# Side-chain edits in a minibinder against Ruoffia phosphohistidine phosphatase

This site on Ruoffia phosphohistidine phosphatase sets acidic and basic side chains among tyrosines, a proline and small polar residues. A binder must cover that mixed surface while repaying the cost of stripping water from its charges. The starting point was a 68-residue minibinder with two helices joined by a loop. Structures and outcomes were all computed, with each effect judged by a prediction model's score for the interface and nothing measured in the laboratory.

Target sequence: MELIFIRHAKAEERREGLVDIDRHLTDKGKEKYAKLLPELEEKLGPLKERNFVSWSSPANRAQETAALAADKLKLEEPRIHEFIYTGEIEKFLEALKTVQDDATLLVFGHEPTLSEWVYEFTGESRRMRKGSMVSMKVTQRDPLKATFNWQIRT

Starting binder: QETEYEKALRRLRYLENIFREWKKDSPEDDDWTKMQERRIKRRLKRYRAEAEEARRSEGGGGRRRRRR

Predicted starting complex, target first:
């Protein structure tokens, strides 16, 4: 299984009356992130040889980031998981049991959660800027262990 | 070879560093930021307890430390 963590692109600033989960990507954030998608496609190689699974936080900014990737890579809509927003690793690990060994799993989420999970699985310190991506190869399911594969930085 | 105490301590230091850097970049005091702070603080407390338990277990007899 290949596990790819993607931090949502740049979102609008917080303001009074705007609930955090409802914040949208900025036009500039979408544009900057879209420039990274050709590199993601190159790292993936032939897309038709992959069994894609896509998971997203319920936050608008994560779902919109996932939609841009889905357009580029011809993915189905992501499954929404609350634990990606809340950062509950035990729930992530439980859900991961349903994912096949040959899957390429994309997870659209947030900092600090994504960096915490990368470290937990690989032992690698990988800071993730908005729109950046980290790939890991799962080597063991229980306990979950992975090796760092690559990172796309902004 | 890294001992269980050294692994626990390295993990604790890494989480402390993530929290410190994230707080520096996220000065807002909204509900989502507070939720993440509480979650990370609970993990820090757990990791400190695990590191202390590992230290105590490895400190009980010199035999185990010399093998690790």
């Amino acid at each position: 299984m290949e596990l790819i963590f993607i931090r949502h692109a740049k979102a609008e600033e917080r303001r009074e009356g705007l609930v955090d989960i409802d914040r949208h990507l900025t036009d500039k954030g979408k544009e900057k992130y879209a420039k990274l998608l050709p590199e993601l496609e190159e790292k993936l190689g032939p897309l038709k040889e992959r069994n894609f699974v896509s998971w997203s936080s319920p936050a608008n900014r994560a779902q919109e980031t996932a939609a841009l990737a889905a357009d580029k890579l011809k993915l189905e809509e992501p499954r929404i998981h609350e634990f990606i927003y809340t950062g509950e690793i035990e729930k992530f690990l439980e859900a991961l049991k349903t994912v096949q060994d040959d899957a390429t799993l994309l997870v659209f989420g947030h900092e600090p959660t994504l960096s915490e999970w990368v470290y937990e699985f690989t032992g690698e310190s990988r800071r993730m800027r908005k729109g950046s991506m980290v790939s890991m190869k799962v080597t063991q399911r229980d306990p979950l262990k992975a090796t760092f594969n690559w990172q796309i930085r902004t | 070879q890294e001992t269980e105490y050294e692994k626990a301590l390295r993990r604790l230091r890494y989480l402390e560093n993530i929290f410190r850097e994230w707080k520096k970049d996220s000065p807002e005091d909204d509900d989502w930021t507070k939720m993440q702070e509480r979650r990370i603080k609970r993990r820090l407390k757990r990791y400190r307890a695990e590191a202390e338990e590992a230290r105590r277990s490895e400190g009980g007899g010199g035999r185990r430390r010399r093998r690790r």

Each mutant was built from, and compared with, the best design so far. All edits refer to binder positions.

## Helix 1 and the target's charged surface

The mutant p.Arg11Leu/p.Glu21Asp/p.Trp22Met/p.Asp25Trp was far inferior by the score. In helix 1, the original residues had supplied salt bridges to target Glu120 and Arg127 and packing against target Tyr119, Glu111 and Pro112. The mutant could not be placed reliably, and no single edit could be blamed.

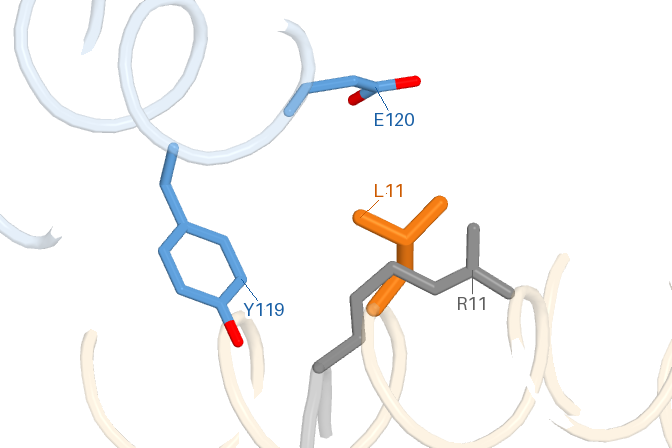
The p.Arg11Leu edit beside target Tyr119 and Glu120, with the old side chain gray, the new one orange and target residues blue. Here and below, any dashes link polar atoms that lie close in one sampled model; the description keeps to bonds found in a majority of the models.

The edit p.Tyr14Glu was expected to enhance affinity and was carried forward. Tyrosine had rested against target Tyr119 and Ser125. Glutamate kept the Tyr119 contact and hydrogen-bonded to Ser125, suggesting that a carboxylate suited this polar spot.

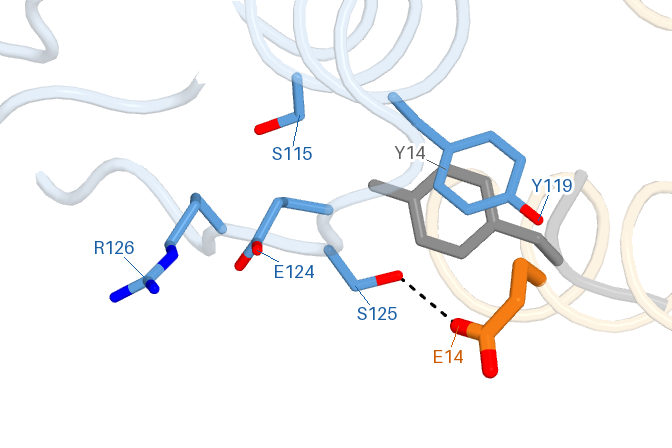
The p.Tyr14Glu edit near target Ser115, Tyr119 and Ser125.

With p.Glu14Trp, the design was inferior by the score. Tryptophan still hydrogen-bonded to target Ser125 and added packing on target Ser115 and Glu116, while binder Ile18 lost touch with Ser115. Wider coverage apparently could not replace the negative charge.

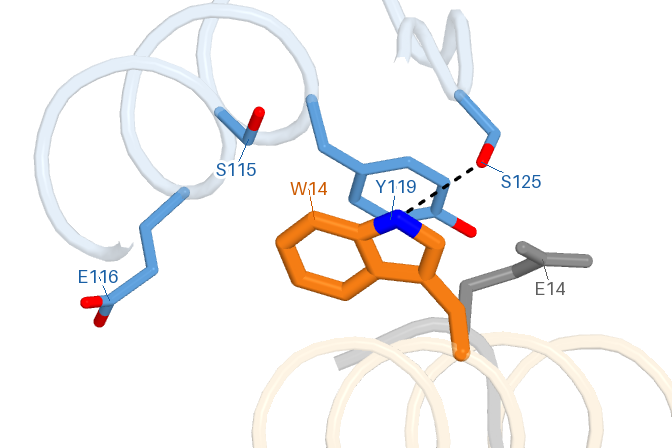
The p.Glu14Trp edit among target Ser115, Glu116, Tyr119 and Ser125.

Reduced affinity was expected for p.Glu14Leu/p.Tyr47Met. Leucine lay against target Tyr119 and Ser125 without a hydrogen bond. In helix 2, methionine gave up the tyrosine's bond to target Glu120 and only grazed Tyr119. Either polar loss could have contributed.

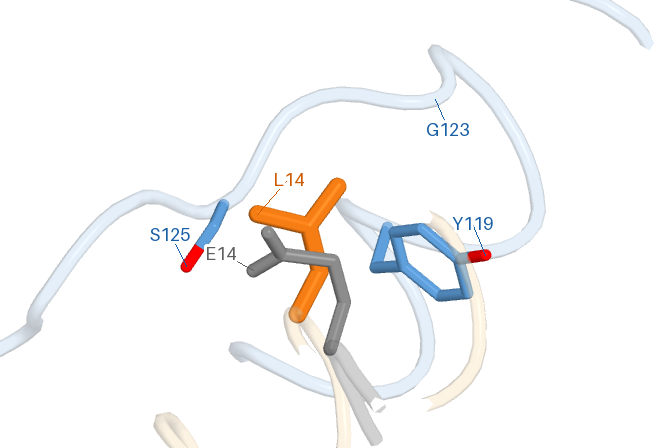
The p.Glu14Leu edit beside target Tyr119 and Ser125.

The charge reversal p.Glu21Arg was neutral by the score and was not kept. The salt bridge to target Arg127 disappeared and arginine found no lasting partner, so this pairing seemed dispensable.

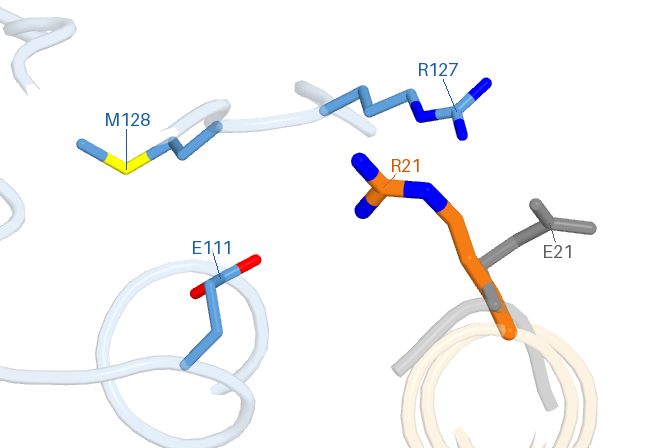
The p.Glu21Arg edit near target Glu111, Arg127 and Met128.

## Helix 2 and the Tyr85–Pro112 patch of the target

The mutant p.Trp32Phe/p.Gln36Ile was superior by the score and became the best design so far. Phenylalanine preserved the tryptophan's packing on target Asp20, Tyr85 and His110 but lost its hydrogen bond to the Tyr85 backbone. Isoleucine traded the glutamine's bonds to the backbone of target Tyr85 and Thr86 for contact with target Pro112, and binder Met35 now reached Tyr85. Nonpolar packing plausibly outweighed the lost bonds, although neither edit was tested alone.

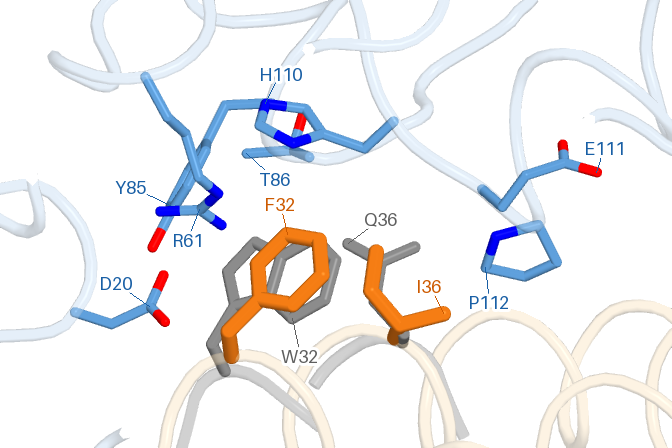
The p.Trp32Phe/p.Gln36Ile edits among target Asp20, Tyr85, Thr86, His110 and Pro112.

A large reduction in affinity was expected from p.Arg11Gln/p.Leu15Glu/p.Ile18Met/p.Phe32Tyr. Gln11 lost the salt bridge to target Glu120, and Glu15 put a negative charge beside target Glu116, where leucine had packed. Met18 kept the isoleucine's contacts, while Tyr32 bonded to the backbone of target Tyr85 but left target His110. The less favorable electrostatics offered a likely, though unisolated, cause.

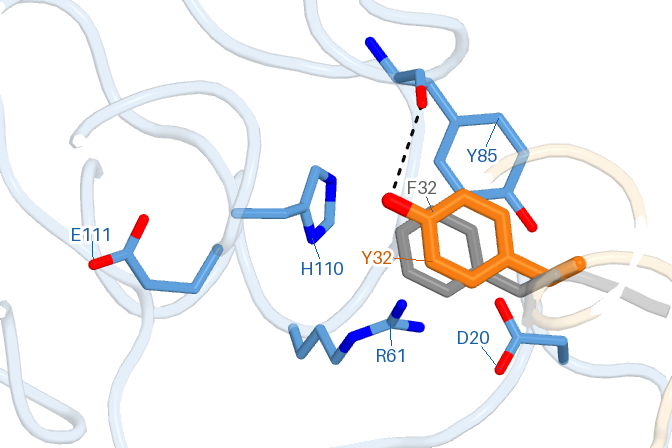
The p.Phe32Tyr edit near target Asp20, Tyr85 and His110.

## Helix 1 and the connecting loop

The mutant p.Glu14Tyr/p.Arg66Ser was inferior by the score. In the best design so far, binder Glu14 both hydrogen-bonded to target Ser125 and formed a salt bridge with target Arg127, and tyrosine did neither. Position 66, in the tail, had no stable contact before or after, making position 14 the likelier cause.

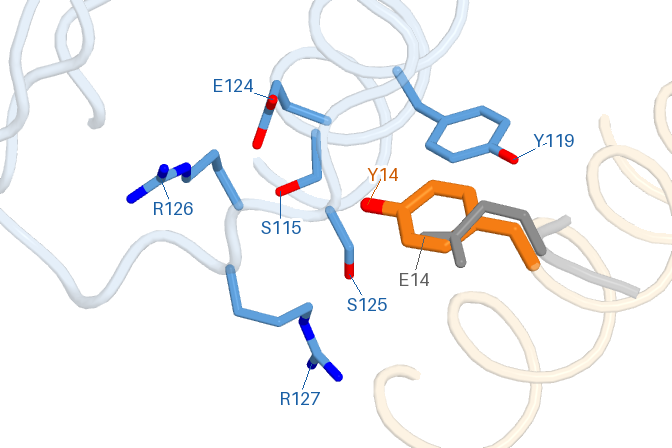
The p.Glu14Tyr edit near target Tyr119, Ser125 and Arg127.

On its own, p.Arg11Ile was expected to reduce affinity. Isoleucine leaned on target Tyr119 but could not pair with target Glu120 as arginine had. A new salt bridge between binder Arg46 and target Glu90 apparently did not compensate.

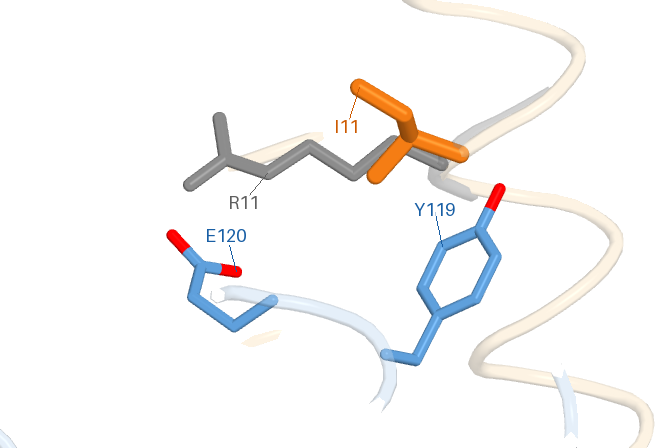
The p.Arg11Ile edit beside target Tyr119 and Glu120.

By the score, p.Arg11Val/p.Asn17Lys/p.Thr33Ile/p.Arg39Gln was far inferior. Val11 exchanged the salt bridge to target Glu120 for packing around target Tyr119, and positions 17 and 33 lost only glancing contacts. In helix 2, Arg39 had engaged target Thr113, Glu116 and the backbone of Thr86 and Gly87, but glutamine retained just the Thr86 bond. The binder shifted on the target, perhaps because two anchoring arginines were removed together.

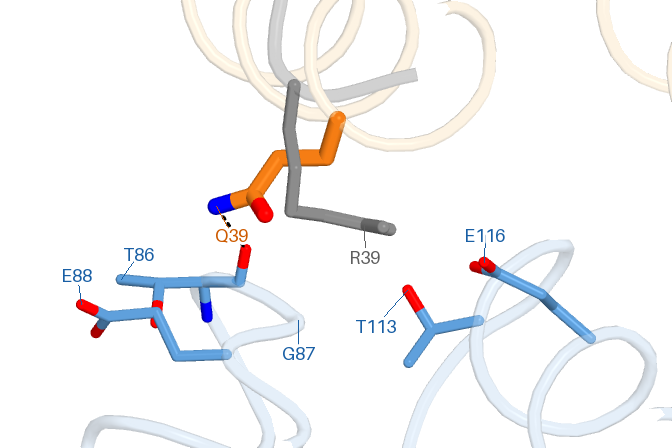
The p.Arg39Gln edit among target Thr86, Gly87, Thr113 and Glu116.

For p.Glu14Tyr/p.Pro27Asp, affinity was expected to fall. Tyrosine bonded to the backbone of target Ser115 but forfeited the Ser125 bond and Arg127 bridge. In the loop, aspartate paired with target Arg14, which proline had not engaged. Binder Asp30 lost its own bridge to that arginine, so the new pair probably added little.

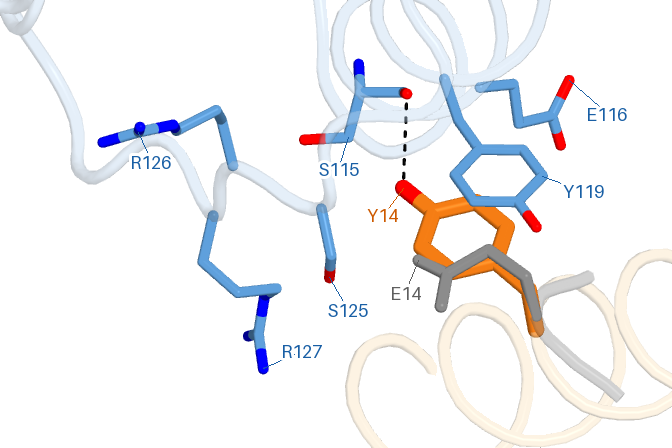
The p.Glu14Tyr edit beside target Ser115, Tyr119, Ser125 and Arg127.

The loop edit p.Asp29Gln left expected affinity about the same and was set aside. Neither side chain engaged the target persistently.

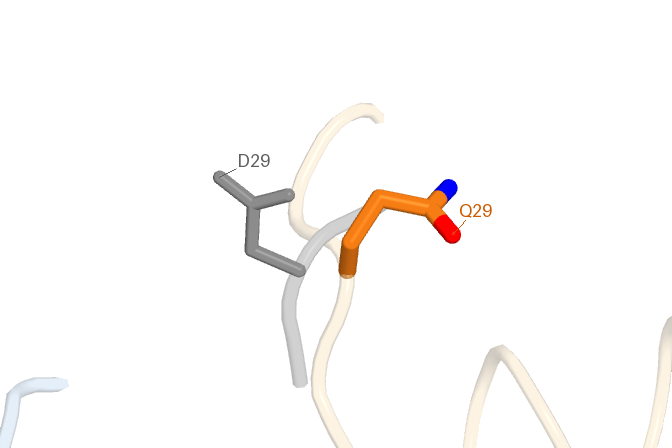
The p.Asp29Gln edit, with no target residue close enough to be drawn.

## Both helices around target Pro112 and Glu116

The pair p.Ile18Glu/p.Arg39Lys was expected to reduce affinity sharply, and it yielded no dependable binding geometry. Isoleucine had packed on target Ser115 and Glu116, so glutamate risked charge repulsion. Lysine kept the positive charge but lacked the branched guanidinium group that let arginine bond to several partners. Both explanations remained conjectural.

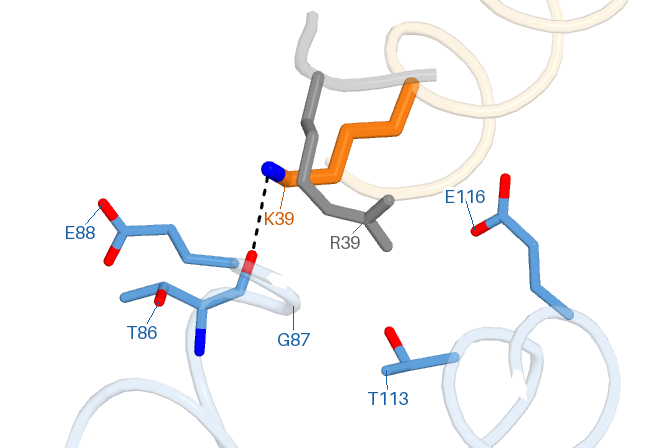
The p.Arg39Lys edit near target Thr86, Gly87, Thr113 and Glu116.

The mutant p.Trp22Met was level by the score and was not adopted. Methionine lost contact with target Glu111 but still covered target Pro112, suggesting that the large ring was unnecessary.

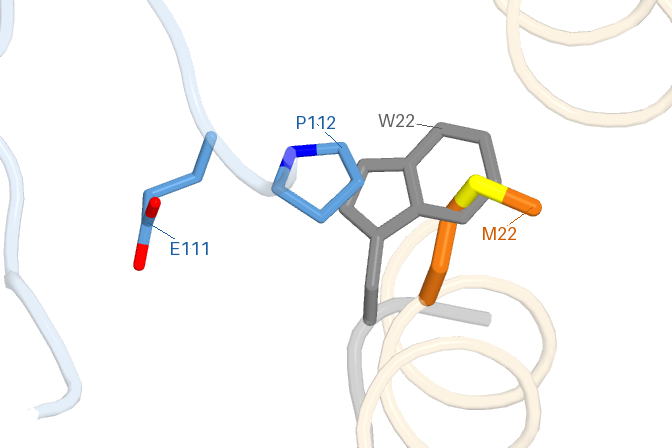
The p.Trp22Met edit beside target Glu111 and Pro112.

Enhanced affinity was expected for p.Ile18Leu/p.Asp29Gln/p.Tyr47Phe/p.Ala49Arg, and all four edits were carried forward. Leu18 kept the contacts with target Ser115 and Glu116 and also reached target Pro112 and Arg127. Phe47 dropped the hydrogen bond to target Glu120, while positions 29 and 49 stayed clear of the interface. The leucine's broader fit was the most visible gain, but its contribution was not isolated.

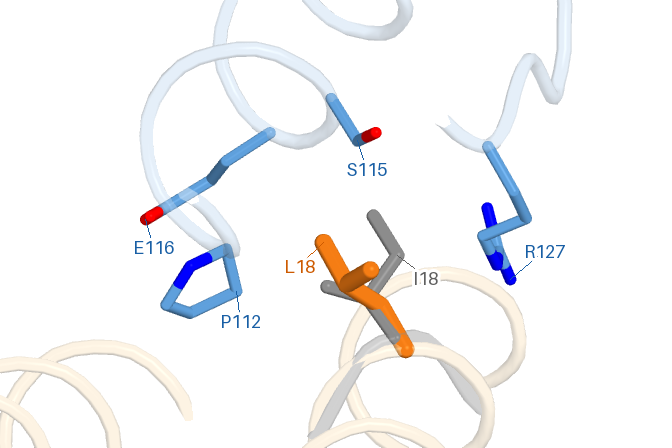
The p.Ile18Leu edit among target Pro112, Ser115, Glu116 and Arg127.

The combination p.Leu18Ile/p.Glu21Asn/p.Phe32Tyr/p.Ile36Met proved inferior by the score. Ile18 touched target Tyr119 but withdrew from target Pro112 and Arg127, and Asn21 replaced a salt bridge to Arg127 with a hydrogen bond. Tyr32 packed as phenylalanine had, and Met36 added contact with target Thr86. Binder Glu14 also lost its Arg127 bridge, so a looser hold on that arginine may have mattered.

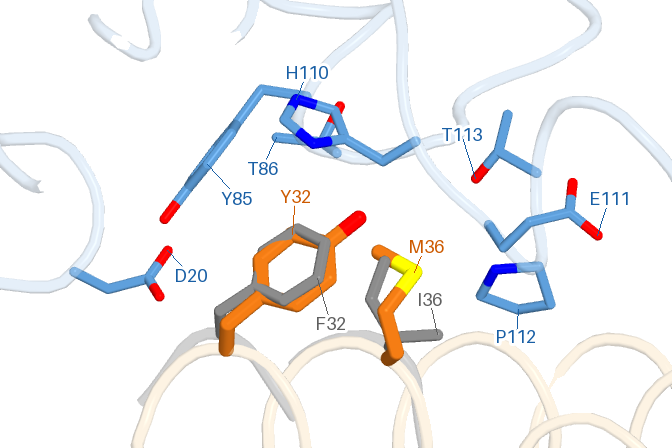
The p.Phe32Tyr/p.Ile36Met edits near target Asp20, Tyr85, Thr86, His110 and Pro112.

The edits p.Leu15Met/p.Ile40Val were together expected to reduce affinity. Met15 stayed on target Glu116 and added target Tyr119, but the shorter Val40 in helix 2 no longer reached target Pro112. Binder Glu14 and Leu18 also lost their contacts with target Arg127. Poorer packing at either site could have accounted for the decline.

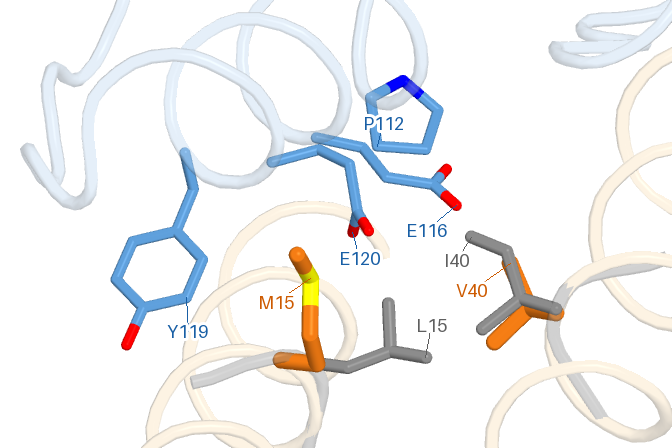
The p.Leu15Met/p.Ile40Val edits near target Pro112, Glu116 and Tyr119.

## The resulting design

The best design overall carried p.Tyr14Glu/p.Ile18Leu/p.Asp29Gln/p.Trp32Phe/p.Gln36Ile/p.Tyr47Phe/p.Ala49Arg. It was far superior to the start by the score, and its interface was predicted with confidence.

Final binder: QETEYEKALRRLRELENLFREWKKDSPEQDDFTKMIERRIKRRLKRFRREAEEARRSEGGGGRRRRRR

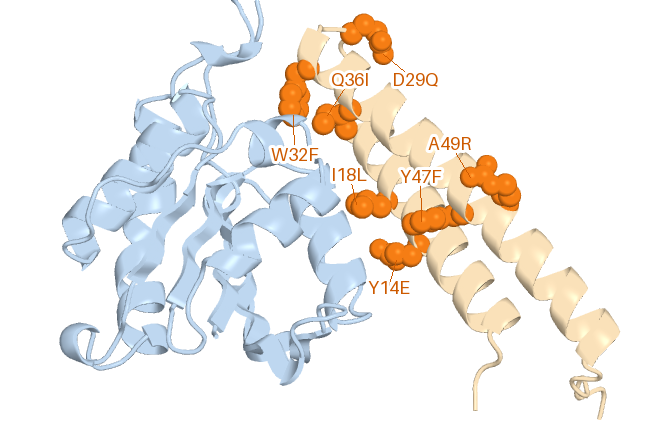
The final complex, with the target pale blue, the binder pale orange and side chains that differ from the start as orange spheres.

## What the target wants from a binder

The predictions favored a nonpolar center flanked by complementary charges. Binder Leu18, Ile36, Ile40 and Trp22 (or methionine) covered target Pro112, while binder Phe32 and Met35 met target Tyr85. The support for Leu18, Phe32 and Ile36 came from combined edits.

Among the charges, the predictions favored glutamate at binder position 14, facing target Ser125 and Arg127, and arginine at position 11, facing target Glu120. Binder Arg39 bonded to the target's Thr86–Gly87 backbone and to Glu116, and the unedited Arg43 bridged target Glu116 and Glu120. Binder positions 21 and 29 tolerated the substitutions tried alone.

The predictions argued against aromatic or aliphatic residues at position 14 and against removing Arg11. Less directly, they disfavored replacing Arg39, shortening Ile40, or placing an acid at position 15 or 18 beside target Glu116.